Engineer: How does a small binder grip a surface where exposed aromatic rings lie among lysines and arginines? The rings invite nonpolar packing, while the charges need water or polar partners.

The target is a bacterial MepB domain containing protein: MSPTLERIQTKLYGPSGLILSHYENEKEGRIYEACQFYLNEARIICRTAKITPKKIGQFVTFWNRNSVGVTQPFSYADAFDFYVINVAKGEQLGQFVIPKTVGISKGLIATDSKAGKRGFRVYPPWDCPTSNQAKRTQLWQLNYFIPVAEVVDTELVNALYS

The starting minibinder is: QDEDDDEDLGLSVEDFKKMSDDEFEELLHDNPRAGRRAFKRALAAAGGSIDTSSAVEAVLSSSVDDISSADLFEAHDELKRQ

Analyst: Every structure and outcome here is a computed prediction, untested by experiment. Each mutant is compared with the template, the best design so far. Mutations are always in the binder, and the residues they contact are the target's.

Engineer: Binder His29 lies against target Phe59 and hydrogen-bonds to Arg121 and the Lys55 backbone, while Asp30 forms a salt bridge with Arg121. Does p.His29Ile + p.Asp30Trp leave predicted binding unchanged?

Analyst: No, predicted binding drops sharply, and no reliable pose emerges. Removing both polar partners of Arg121 is a plausible cause.

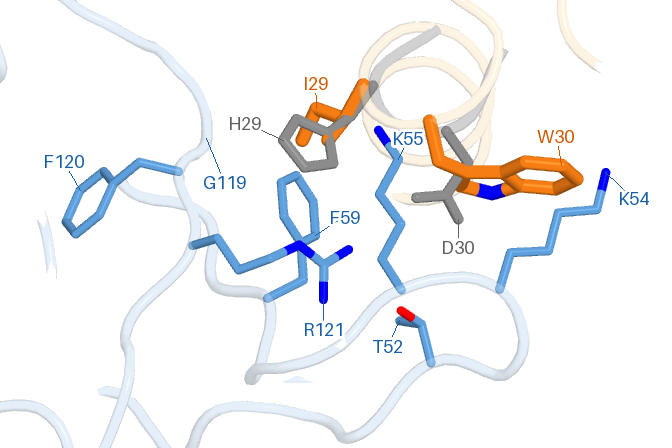
Mutations p.His29Ile + p.Asp30Trp are overlaid on the template's pose near target Phe59 and Arg121, with old side chains gray, new ones orange and target residues blue. Each close-up shows one of several predicted models, with close polar atoms joined by dashes; a bond that most other predictions lack is treated as absent in the text.

Engineer: Glu7, in a binder loop, pairs with Lys54. Does p.Glu7Ser + p.His29Gln make the modelled binder stickier?

Analyst: No, it is predicted to be less sticky, and its placement is uncertain. Glutamine can hydrogen-bond but lacks a ring to lay against Phe59, although losing the Glu7 charge could also matter.

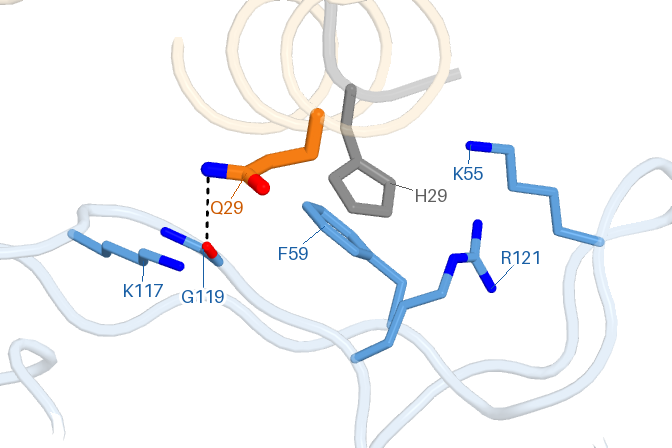
Mutation p.His29Gln appears near target Lys55, Phe59 and Arg121.

Engineer: Phe73, in binder helix 5, rests against Arg118. Is expected binding lower or higher after p.Glu7His + p.Phe73Asp?

Analyst: Much lower in the prediction, with no dependable pose. Arg118 may prefer a broad ring to an opposite charge, but Glu7 changes too.

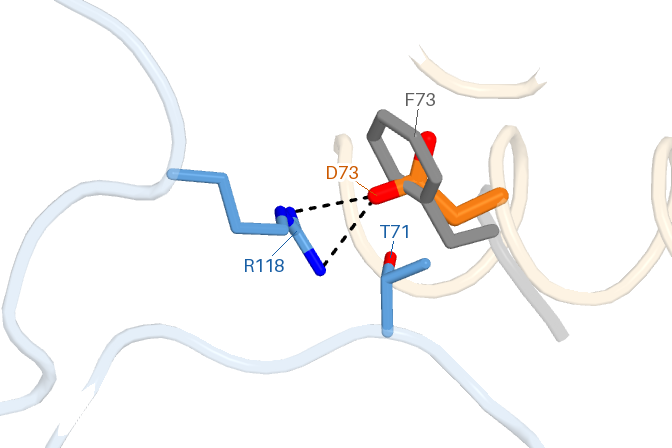
Mutation p.Phe73Asp appears near target Thr71 and Arg118.

Engineer: Asp22, in helix 2, nestles among Ile31, Tyr32, Thr61 and Trp63, hydrogen-bonding to the latter pair. Loop residue Asn31 bonds to Lys54. Does p.Asp22Gln + p.Asn31Asp leave computed binding unchanged?

Analyst: No, computed binding falls steeply, and the pose is unclear. Glutamine may fit that niche poorly, though neither mutation is isolated.

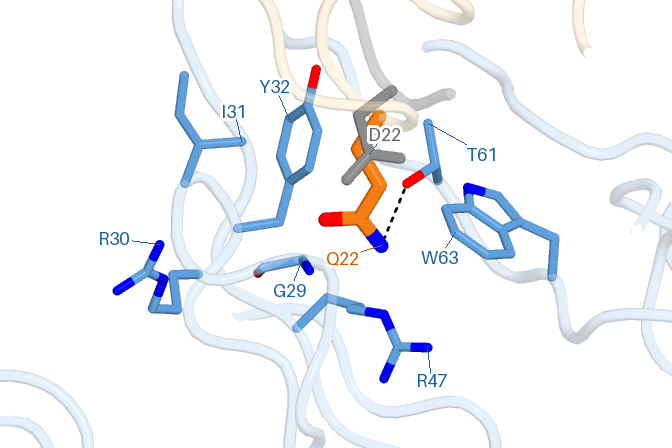
Mutation p.Asp22Gln appears near target Tyr32, Thr61 and Trp63.

Engineer: Glu26, in helix 2, pairs with Lys50, bonds to Tyr32 and touches Phe59. Ala70, in helix 5, grazes Arg118. Is p.Glu26Gln + p.Ala70Asn predicted to be stickier?

Analyst: Yes, stickier by prediction, and it becomes the template. Asn70 hydrogen-bonds to Arg118, while Gln26 keeps only Phe59. Binder His29 and Asn31 lose their hydrogen bonds, so the contacts don't readily explain the gain.

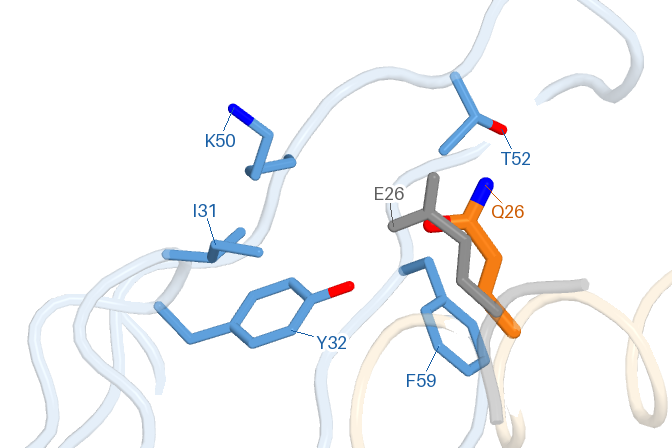
Mutation p.Glu26Gln appears near target Tyr32, Lys50 and Phe59.

Engineer: Glu25, in helix 2, meets Phe59, Thr61, Arg118 and Gly119, bonding to the glycine's backbone. Asn31 now just brushes Lys54. Is modelled binding lower or higher after p.Glu25Tyr + p.Asn31Trp?

Analyst: Far lower as modelled, without a trustworthy pose. The added bulk may crowd the interface.

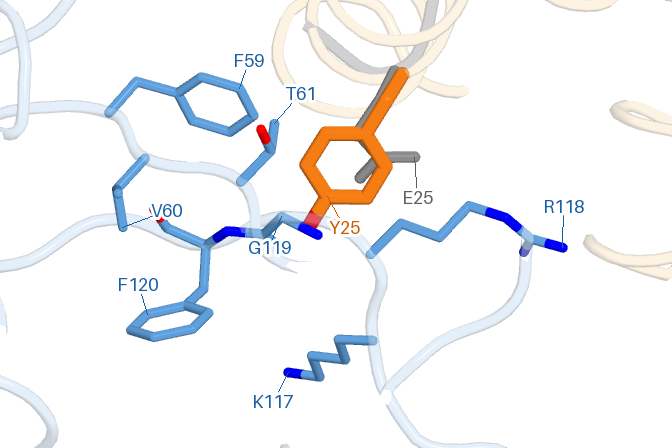
Mutation p.Glu25Tyr is overlaid on the template's pose near target Phe59, Arg118 and Gly119.

Engineer: Does p.Glu25His + p.Asp30Glu, altering that same glutamate and the partner of Arg121, leave predicted binding unchanged?

Analyst: No, predicted binding goes far down, and the placement is unreliable. Position 30 keeps its charge, so its extra length or the ring at 25 may be responsible.

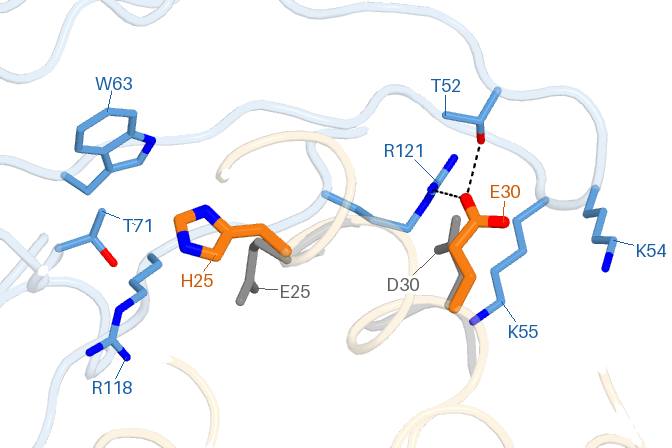
Mutations p.Glu25His + p.Asp30Glu appear with target Lys55, Arg118 and Arg121.

Engineer: Glu74, in helix 5, leans on Val70, and Glu25 still bonds to Gly119. Does p.Glu25Ala + p.Glu74Ala make the modelled binder stickier?

Analyst: Yes, it is predicted to be much stickier and is the new template. Ala25 only skims Phe59 and Thr61, and Ala74 skims Val70. Perhaps the glutamates cost more in crowding and lost hydration than their contacts repay.

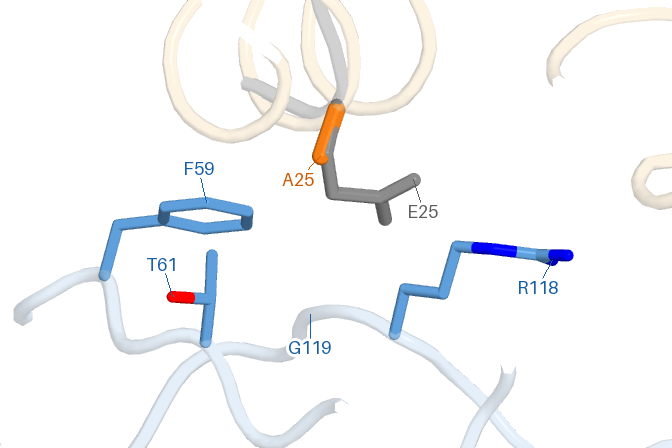
Mutation p.Glu25Ala appears near target Phe59, Thr61 and Gly119.

Engineer: Asp30 now touches Lys55 as well as Arg121, and Ser69, in helix 5, grazes Arg118. Is computed binding lower or higher after p.Asp30Pro + p.Ser69Thr?

Analyst: Computed binding is much lower. The pose changes, and neither new residue holds a contact. Proline cannot form the salt bridge and may distort helix 2.

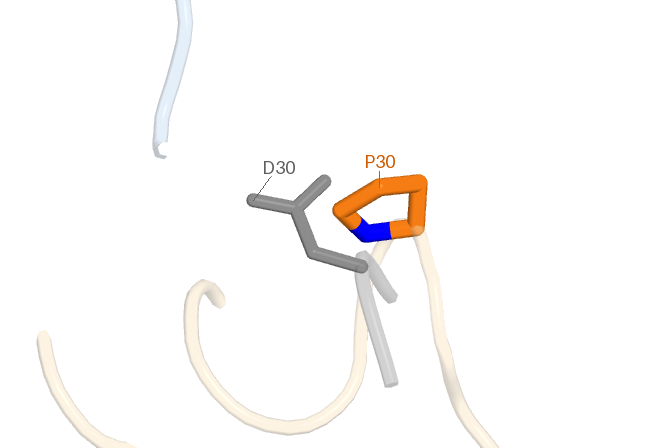
Mutation p.Asp30Pro is shown with the template overlaid on the mutant's pose.

Engineer: Does p.Asp22Trp + p.Ser69Trp, in the Trp63 niche and beside Arg118, leave expected binding unchanged?

Analyst: No, expected binding drops heavily. The binder sits differently, with neither tryptophan steadily engaged, which suggests that at least one is too large.

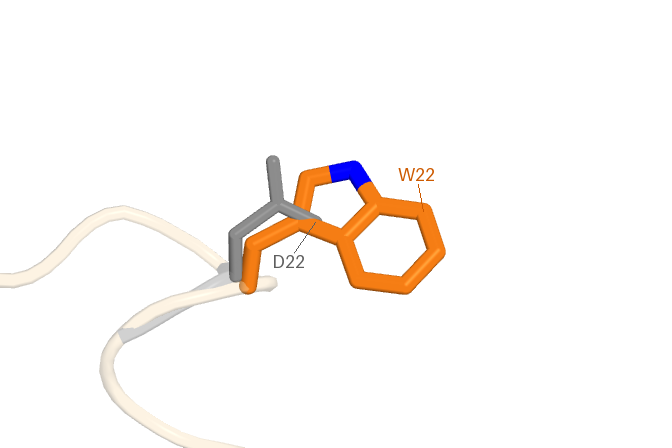
Mutation p.Asp22Trp is shown with the template overlaid on the mutant's pose.

Engineer: Gln1, at the binder's tip, has no lasting contact, while Phe73 still meets Arg118. Is p.Gln1Arg + p.Phe73Ile predicted to be stickier?

Analyst: No, far less sticky by prediction. Ile73 still touches Arg118, and Gln26 gains a hydrogen bond to Tyr32, so contacts alone don't explain it. A flat ring may suit arginine's planar end better.

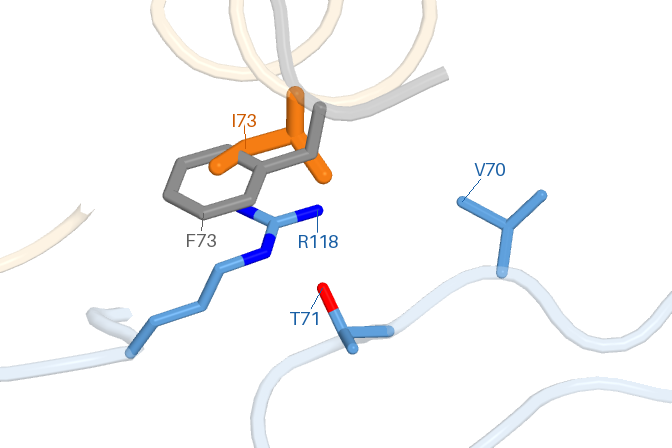
Mutation p.Phe73Ile appears near target Val70, Thr71 and Arg118.

Engineer: Ala25 skims Phe59 and Thr61, and His29 lies against Phe59 and Arg121. Is modelled binding lower or higher after p.Ala25Tyr + p.His29Tyr?

Analyst: Modelled binding is far lower. Tyr25 reaches Phe59 and Arg118 and bonds to the Gly119 backbone, while Tyr29 trades Arg121 for Phe120. The larger rings may keep the helix from settling.

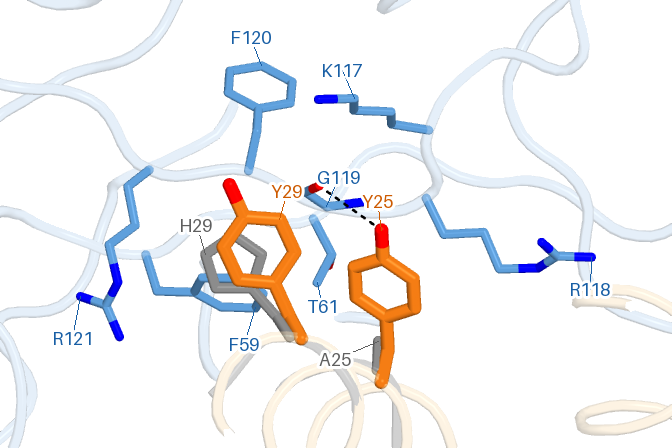
Mutations p.Ala25Tyr + p.His29Tyr appear near target Phe59, Gly119 and Phe120.

Engineer: Gln26 touches Phe59, and Asp30 pairs with Arg121. Does p.Gln26His + p.Asp30His leave predicted binding unchanged?

Analyst: No, predicted binding goes down. Both histidines touch Phe59, and His30 hydrogen-bonds to Arg121, probably a poor substitute for the salt bridge.

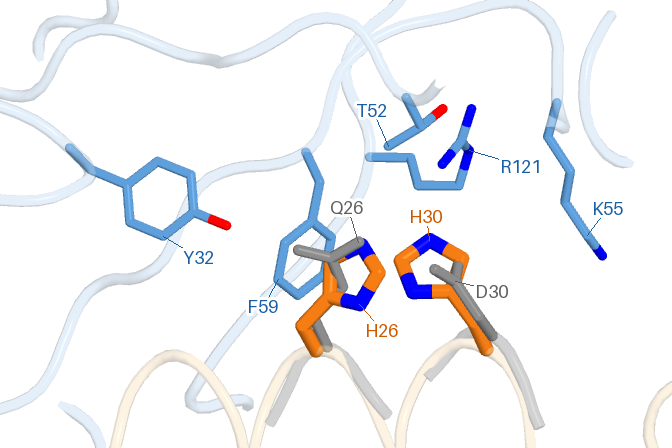
Mutations p.Gln26His + p.Asp30His appear near target Phe59 and Arg121.

Engineer: Does p.Ala25Leu + p.Asp30Phe, replacing the light touch on Phe59 and that salt bridge, make the modelled binder stickier?

Analyst: No, it is predicted to be much less sticky. In an altered pose, both residues meet Phe59, and Phe30 also reaches Lys50, Thr52 and Pro53. Nonpolar bulk apparently cannot replace the charge pair.

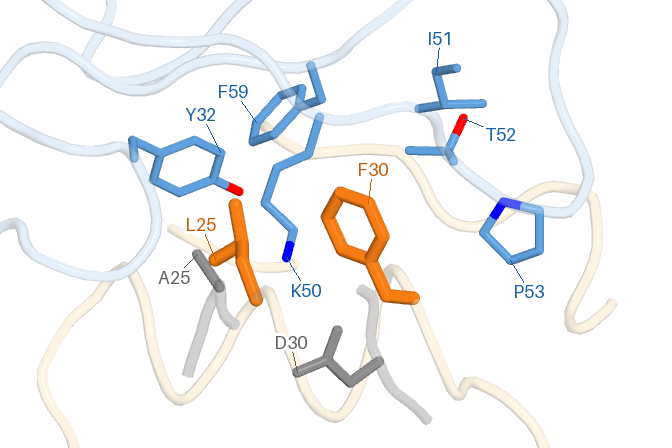
Mutations p.Ala25Leu + p.Asp30Phe appear near target Pro53 and Phe59, with the template overlaid on the mutant's pose.

Engineer: Asp21, in helix 2, pairs with Arg65 and touches Trp63 and Thr71, close to the like-charged Glu28. Is expected binding lower or higher after p.Asp21Glu + p.Asp30Glu?

Analyst: Expected binding is lower. Both salt bridges disappear: Glu21 keeps its packing, and Glu30 merely brushes Thr52 and Lys54. Binder Asp77 picks up Arg65 and His29 bonds to Arg121, seemingly without compensating. Reach appears to matter alongside charge.

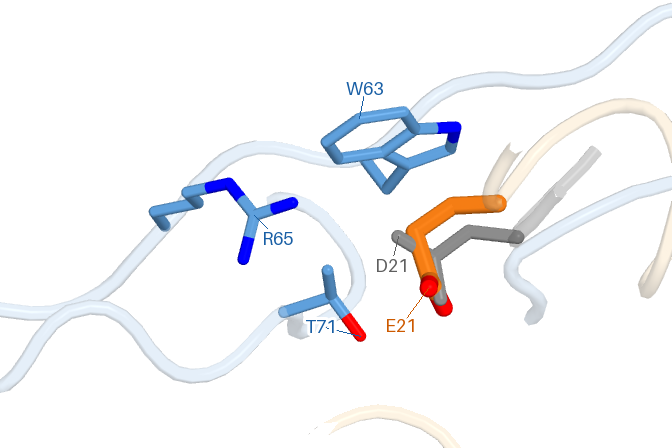
Mutation p.Asp21Glu appears near target Trp63, Arg65 and Thr71.

Engineer: Asp22 bonds to Thr61 and Trp63, and Phe73 rests on Arg118. Does p.Asp22Asn + p.Phe73Met leave computed binding unchanged?

Analyst: No, computed binding falls sharply. Those contacts survive, though Asn22 loses Ile31 and His29 leaves Arg121. Such modest changes hardly explain the drop, and the missing ring at 73 may contribute.

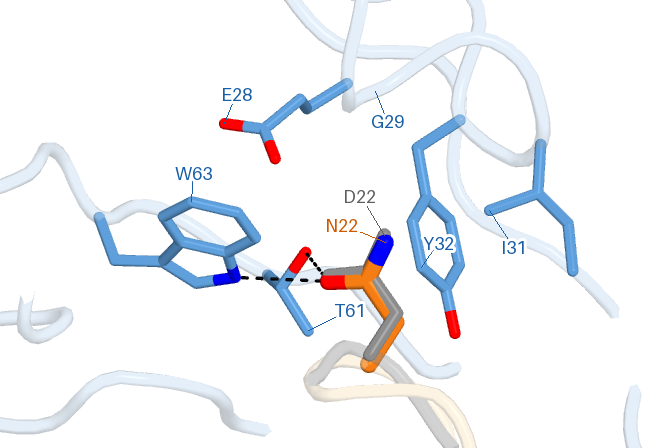
Mutation p.Asp22Asn appears near target Ile31, Thr61 and Trp63.

Engineer: Is p.Asp21Ser + p.Asp22Leu, replacing the neighboring acids that engage Arg65, Thr61 and Trp63, predicted to be stickier?

Analyst: No, far less sticky by prediction. The binder shifts, and neither residue keeps a stable contact, plausibly because serine lacks the charge and leucine's side chain cannot hydrogen-bond.

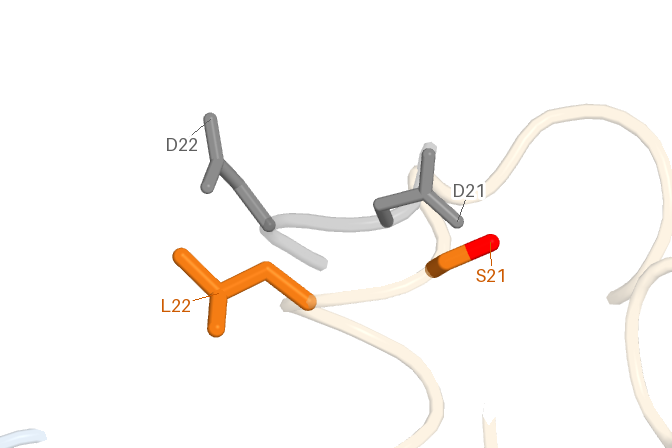
Mutations p.Asp21Ser + p.Asp22Leu are shown with the template overlaid on the mutant's pose.

Engineer: Asp22 occupies its niche by Trp63, and Asp77, in helix 5, touches Val70. Is modelled binding lower or higher after p.Asp22His + p.Asp77Ala?

Analyst: Higher as modelled, so both mutations are kept. His22 packs with Ile31, Tyr32 and Trp63 and hydrogen-bonds to Thr61 and the Glu28 backbone, while Ala77 grazes Val70. A compact polar ring may suit this partly aromatic niche, though removing Asp77 could also help.

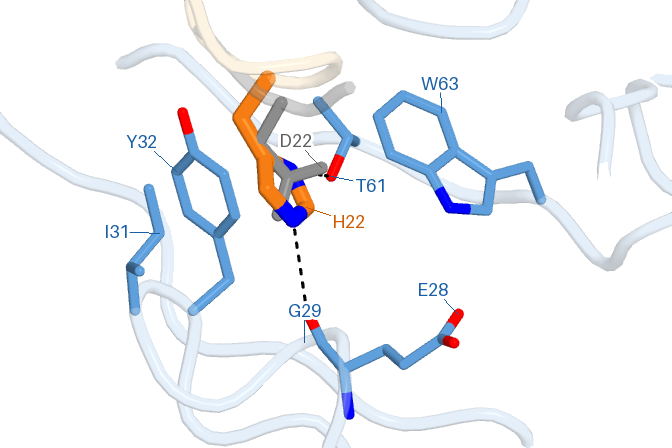
Mutation p.Asp22His appears near target Glu28, Tyr32, Thr61 and Trp63.

Engineer: Which design is best overall?

Analyst: The one carrying p.Asp22His + p.Glu25Ala + p.Glu26Gln + p.Ala70Asn + p.Glu74Ala + p.Asp77Ala, which is predicted to be far better than the start and has a confidently modelled interface.

Its sequence is: QDEDDDEDLGLSVEDFKKMSDHEFAQLLHDNPRAGRRAFKRALAAAGGSIDTSSAVEAVLSSSVDDISSNDLFAAHAELKRQ

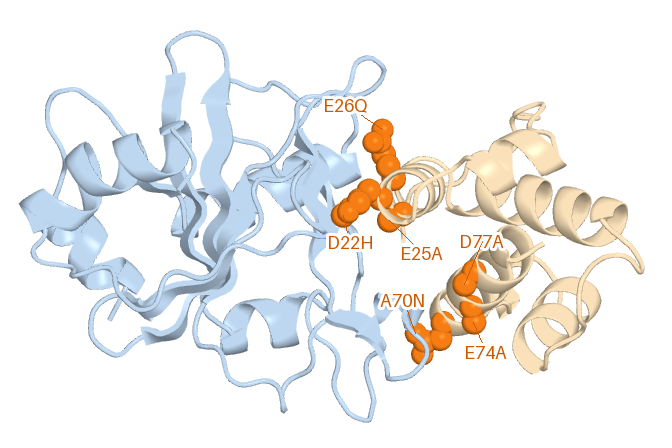
The whole complex shows the target in pale blue and the binder in pale orange, with side chains that differ from the start as orange spheres.

Engineer: What does this target want from a binder?

Analyst: The mutations come in pairs, so individual preferences are inferences. On binder helix 2, the predictions favor short acids at 21 and 30 for target Arg65 and Arg121, histidine at 22 for the niche beside Trp63, and a small residue at 25, with Gln26 and His29 against target Phe59. On helix 5, they favor Asn70 to hydrogen-bond with target Arg118, the Phe73 ring to lie against it, and alanines over acids at 74 and 77. They disfavor bulk at 25, lengthening or removing the aspartates at 21 and 30, and giving up His29 or Phe73.